# Antibody recognition of a Streptomyces bikiniensis ABC transporter substrate-binding protein

Target sequence, from the ABC transporter substrate-binding protein of *Streptomyces bikiniensis*: EQKAMVDKAVGAVEKRDKPLKVMWFYSTYEGTPWAAGPGGLPQHISKLVGVENIFADAKTKWAEVSWDEVAARNPDVIILA

Starting antibody Fv, with its heavy (HC) and light (LC) chains each numbered sequentially: VH: QVQLVQSGAEVKKPGSSVKVSCKASGGSIRTKGISWVRQAPGQGLEWMGWIILIIDEENYAQKFQGRVIITADESSNTAYMELNSLKSEDTAVYYCAKAQYLILSLDGLYPGTAPAIWGQGTMVTVSS VL: DIVLTQTPLSLPVSLGDQASISCRSSQSLLHSDGNNHLHWYLQKPGQSPKLLIYKASNRFSGVPDRFSGSGSGTDFTLKISRVEAEDLGVYFCSQDVRGYLYTFGAGTKLELK

All structures and binding outcomes here were predicted by a model, and none was measured experimentally.

## 1. HC L102M, L104V and Y110H

Together, HC L102M, L104V and Y110H in CDR-H3 were predicted to diminish binding sharply. HC L102 had formed backbone hydrogen bonds with target D76 and I78 while resting against V77. HC L104 had paired likewise with target I78 and L80, its side chain meeting M5, V6 and I79. HC Y110 had only grazed target L80. The variant could not be placed reliably, so the damage could not be traced to one mutation. The starting design remained the incumbent.

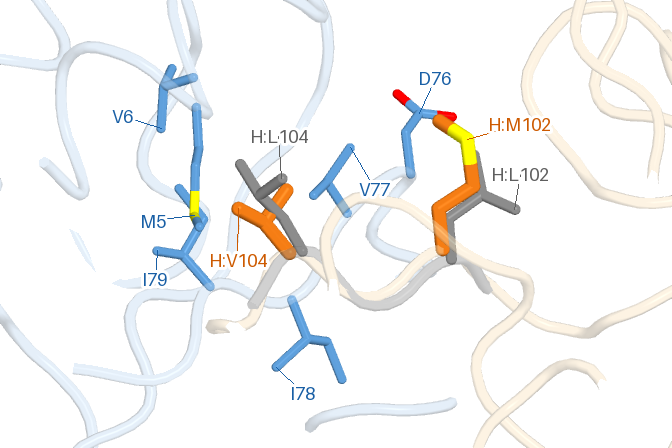
HC L104V and L102M, with old side chains in gray, new ones in orange, and target M5, V6 and D76 to I79 in blue. Dashes in these pictures mark polar contacts in a single prediction; the text counts only contacts that most of the models share.

## 2. HC Y101F, L104I and G108V

A variant carrying HC Y101F, L104I and G108V was far less likely to bind, by the model, and was dropped. HC Y101, which had lain against target I78, lost its hydroxyl, while HC G108 had made no lasting contact. Branching close to the backbone at HC 104, or losing glycine's flexibility, might have strained CDR-H3, but no dependable complex emerged to distinguish these possibilities.

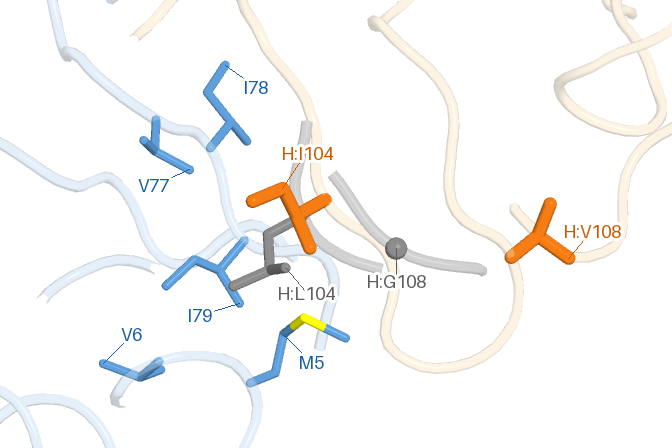
HC L104I and G108V with target M5, V6, V77, I78 and I79.

## 3. HC L102Y

With HC L102Y alone, predicted affinity fell steeply. The leucine had fitted against target V77 within the hydrogen-bonded stretch of CDR-H3, whereas tyrosine left the binding mode uncertain. Its large ring may not have fitted where the two backbones ran so close. Leucine stayed.

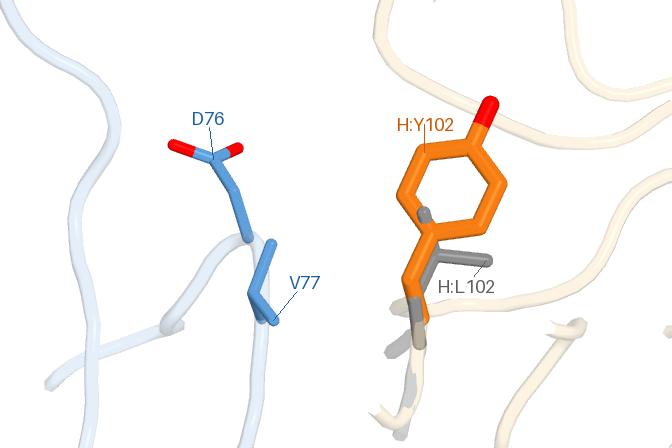
HC L102Y beside target D76 and V77.

## 4. LC S32N

LC S32N in CDR-L1 left predicted affinity about level. Serine and asparagine both merely brushed target L80, a nonpolar side chain with little to offer either polar group. The incumbent was kept.

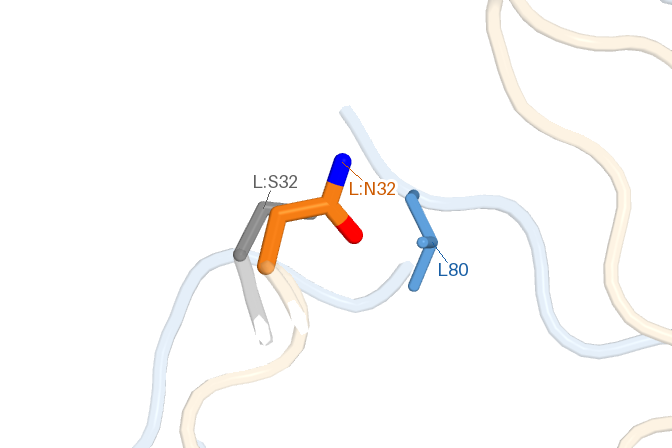
LC S32N near target L80.

## 5. HC S28Y, R30N and I54K

Combining HC S28Y and R30N in CDR-H1 with HC I54K in CDR-H2 was expected to reduce affinity. HC S28 had lacked a stable partner, but HC R30 had hydrogen-bonded to the backbone of target A12, and HC I54 had leaned on target V13 and L20. The new arrangement was uncertain. Shortening the arginine or bringing a charge to a hydrophobic patch could each have hurt, and none of the mutations was retained.

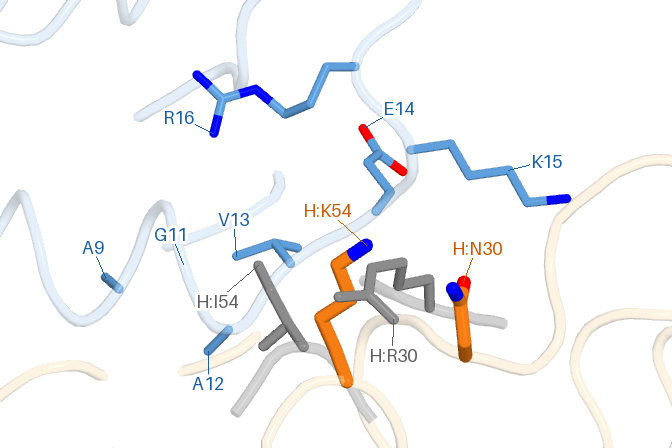
HC I54K and R30N with target A9 and G11 to R16.

## 6. HC I54L

HC I54L was predicted to boost binding, and this variant became the incumbent. Leucine kept the contact with target V13 but gave up L20, while LC D33 gained packing against target L80. A differently shaped hydrophobic side chain may have let the antibody settle more comfortably, although the local contacts alone did not explain the gain.

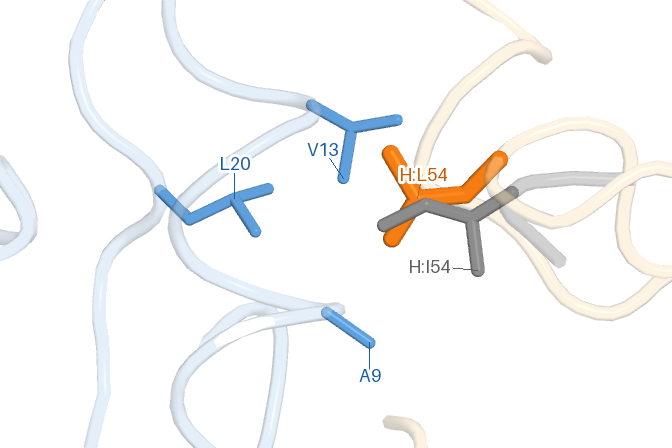
HC I54L with target A9, V13 and L20.

## 7. HC L106V

HC L106V made little difference to predicted binding and was not adopted. In the incumbent, this CDR-H3 leucine only skimmed target Q2, and valine touched target M5 just as lightly. There was apparently little packing to lose by shortening it.

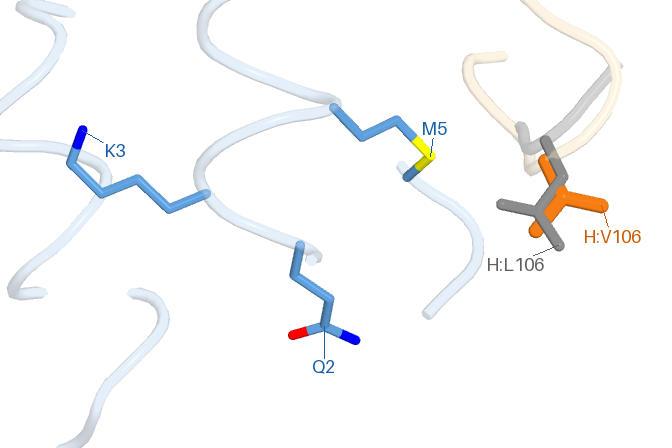
HC L106V near target Q2, K3 and M5.

## 8. LC R59K

The LC R59K variant was expected to bind about as well as the incumbent, which stood. This CDR-L2 exchange preserved the positive charge, and neither residue engaged the target steadily. HC L104 picked up a contact with target A9, without evident benefit.

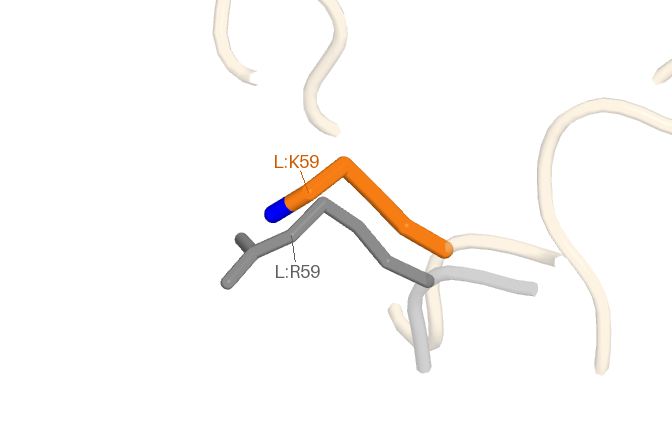
LC R59K, with no target residue close enough to draw.

## 9. HC Y101S and L104I with LC S32Q

Predicted affinity fell when HC Y101S and L104I were combined with LC S32Q. HC S101 still met target I78 and added a hydrogen bond to the backbone of P75. HC I104 preserved the backbone pairing and reached target M5 and V77 as well as V6 and I79. LC Q32 settled against target L80, which LC D33 released. Elsewhere, HC L54 reached target A12, and target K8 gained packing from HC I55 and a salt bridge from HC E57.

These richer contacts did not account for the decline, a reminder that touching more residues need not mean fitting better. The variant was discarded.

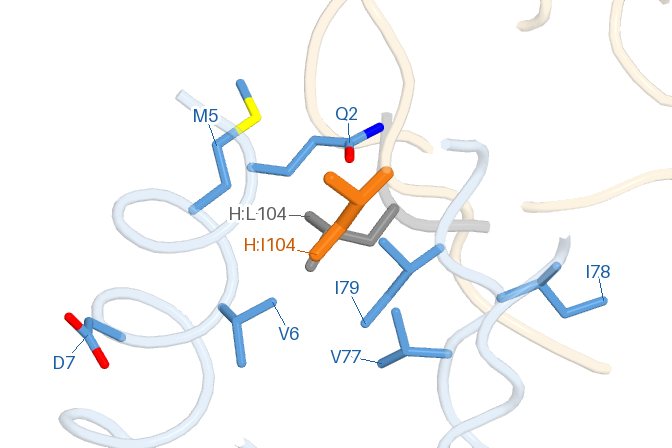
HC L104I among target M5, V6, V77, I78 and I79.

## 10. HC E57K

HC E57K in CDR-H2 was expected to enhance affinity, and it joined HC I54L in the incumbent. Neither glutamate nor lysine held a persistent target contact, though HC L104 gained packing against target A9. The charge reversal may have acted through longer-range electrostatics or loop conformation, since no direct interaction explained it.

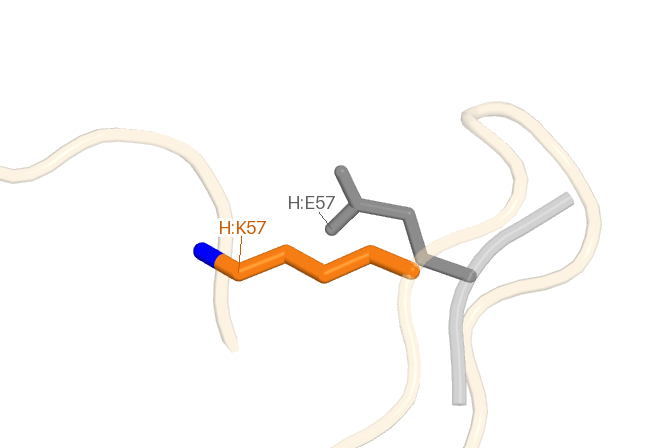
HC E57K, with no target residue within drawing range.

## 11. HC P115L and A116D with LC H31D

With HC P115L and A116D in CDR-H3 and LC H31D in CDR-L1, predicted affinity rose, and all three were carried forward. The HC positions had no regular target contact before or after, and LC 31 lost its faint touch on target L80.

The larger shifts lay elsewhere. HC R30 came to rest against target R16, HC Y101 reached target P75, and LC D33 formed a hydrogen bond between its backbone and that of target T28. LC N35 lost its hydrogen bond and packing with target W67. This suggested an indirect repositioning of the loops, for which no single mutation could be credited.

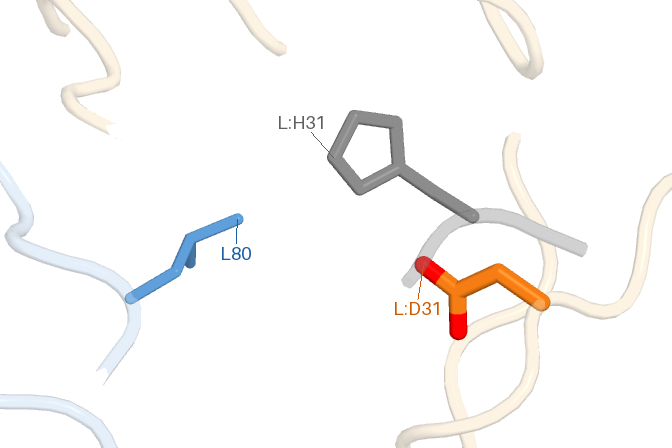
LC H31D near target L80.

## 12. HC S105P

The HC S105P variant was expected to be a much weaker binder and was rejected. Serine had sat against target L80, which proline scarcely reached. Proline restricts backbone angles and has no amide hydrogen, so it may have distorted CDR-H3 immediately beside the paired strand.

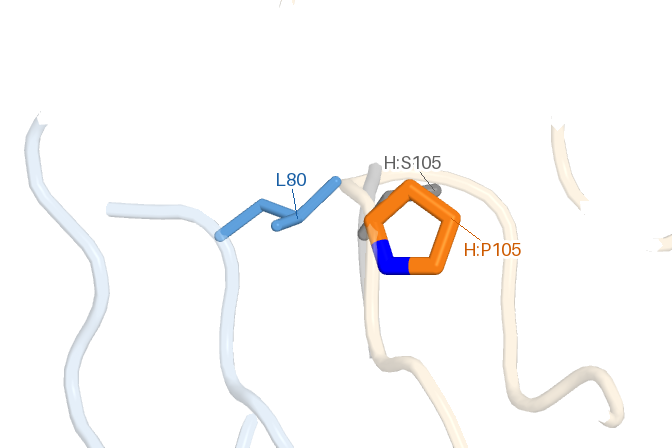
HC S105P with target L80.

## 13. HC T31Y with LC D33V and Y54L

HC T31Y, together with LC D33V and Y54L, made the antibody less likely to bind, by the model. In CDR-H1, HC Y31 kept target L20 and added V13. LC V33 preserved both the packing against target F25 and the backbone bond to T28. At framework position LC 54, however, leucine lost the tyrosine's contact with target W67. Losing that aromatic contact was a plausible cause, though it was not isolated. The incumbent held.

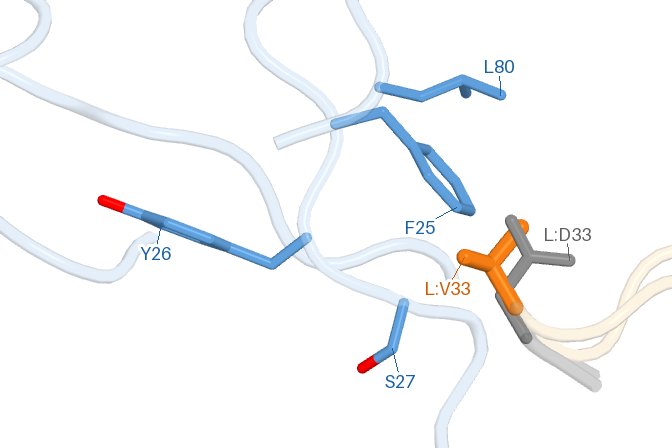
LC D33V with target F25, Y26, S27 and L80.

## 14. HC S105V, L106W and Y110V

The CDR-H3 mutations HC S105V, L106W and Y110V were predicted to diminish binding and were set aside. Contact with target L80 became marginal at HC 105 and, already faint, vanished at HC 110. Despite its bulk, HC W106 only grazed target M5, as leucine had. Poorer coverage of target L80 may have outweighed a new hydrogen bond from LC Y54 to the backbone of target W67.

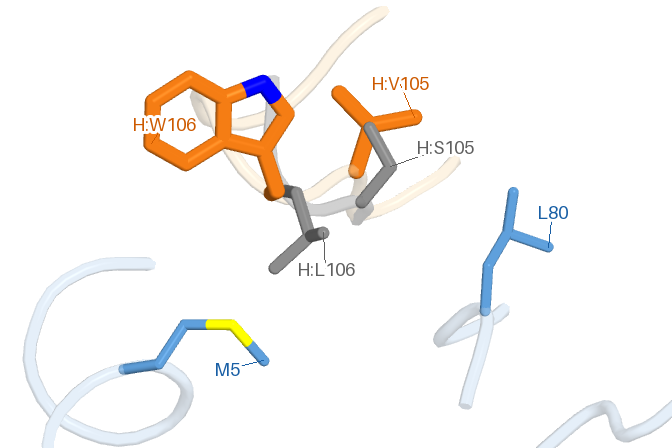
HC S105V and L106W with target M5 and L80.

## 15. LC Y54F

After LC Y54F, predicted affinity was essentially unchanged. Phenylalanine lay against target W67 as tyrosine had, suggesting that the ring supplied the contact and the hydroxyl added little. The incumbent kept its tyrosine.

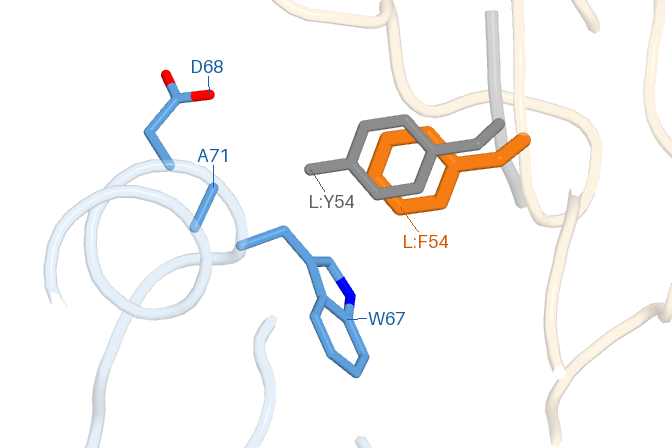
LC Y54F with target W67, D68 and A71.

## 16. LC G34S

LC G34S left the antibody about as likely to bind, by the model, and was not kept. Both residues made only glancing contact with target T28. Neighboring LC D33 lost its backbone bond to that threonine, which suggested that the bond was dispensable.

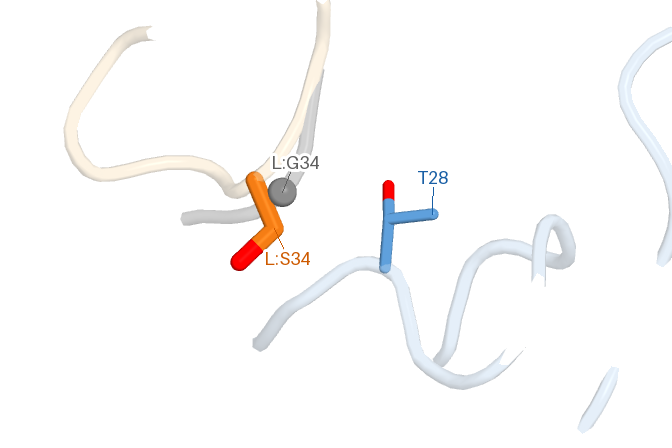
LC G34S beside target T28.

## 17. LC N35L

LC N35L in CDR-L1 was predicted neither to boost nor to diminish binding appreciably. Asparagine's hydrogen bond to target T28 gave way to leucine packing against F25, T28 and W67. The salt bridge between HC E74 and target R16 disappeared, as did the backbone bond between LC D33 and target T28. Hydrophobic gains may have balanced polar losses, and the incumbent remained.

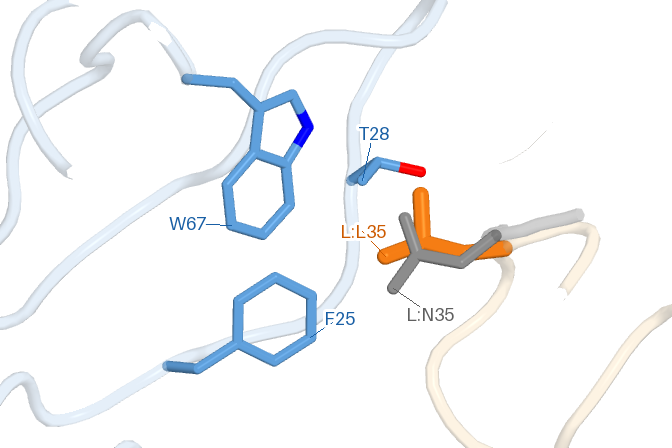
LC N35L with target F25, T28 and W67.

## 18. HC L104T

HC L104T was expected to reduce affinity greatly, so leucine was retained. Threonine kept the backbone bonds to target I78 and L80 and the packing against A9 and I79, but no longer reached V6. Backbone pairing thus appeared insufficient when a shorter, more polar side chain faced this hydrophobic site between helix and strand.

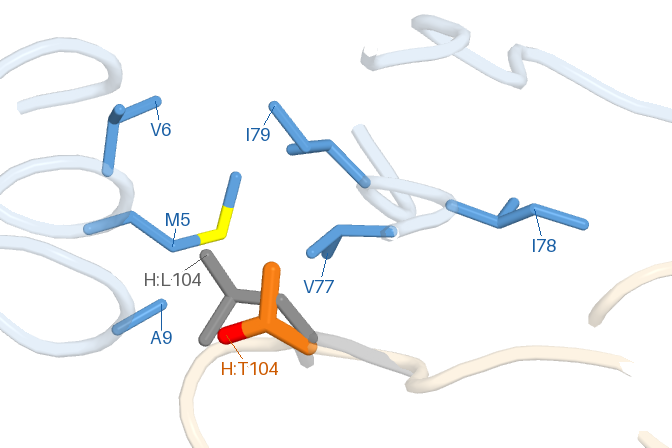
HC L104T among target M5, V6, A9 and V77 to I79.

## The resulting design

The best design was variant 11, which carried HC I54L, E57K, P115L and A116D with LC H31D. It was expected to be a far stronger binder than the starting antibody, although its interface was modelled with only moderate confidence.

Final sequence: VH: QVQLVQSGAEVKKPGSSVKVSCKASGGSIRTKGISWVRQAPGQGLEWMGWIILLIDKENYAQKFQGRVIITADESSNTAYMELNSLKSEDTAVYYCAKAQYLILSLDGLYPGTALDIWGQGTMVTVSS VL: DIVLTQTPLSLPVSLGDQASISCRSSQSLLDSDGNNHLHWYLQKPGQSPKLLIYKASNRFSGVPDRFSGSGSGTDFTLKISRVEAEDLGVYFCSQDVRGYLYTFGAGTKLELK

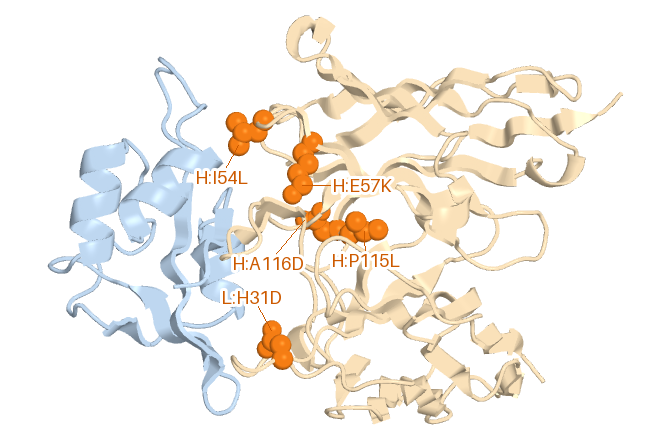
The whole final complex, with the target in pale blue, the binder in pale orange, and side chains that differ from the start as orange spheres.

## What the target wanted from a binder

The predictions favored a CDR-H3 that paired its backbone with target D76, I78 and L80 through leucines at HC 102 and 104. The first lay against target V77, and the second against V6, A9 and I79. Around them, HC Y101 covered target P75 and I78, while HC I103 and S105 met target L80.

On the flanks, the model preferred leucine to isoleucine at HC 54, against target V13, and accepted either tyrosine or phenylalanine at LC 54, against target W67. LC 35 tolerated either asparagine or leucine. The final interface also included salt bridges from HC K32 to target D76 and from HC E74 to target R16, though neither binder residue was mutated. Lysine at HC 57 and the combination of HC L115, HC D116 and LC D31 were favored without steady contacts of their own.

The clearest things to avoid, by these predictions, were tyrosine at HC 102, threonine at HC 104 and proline at HC 105. Every variant with a β-branched residue at HC 104 fared worse, although only threonine was tried alone. Lysine at HC 54 and loss of the ring at LC 54 also warranted caution, but appeared only alongside other mutations.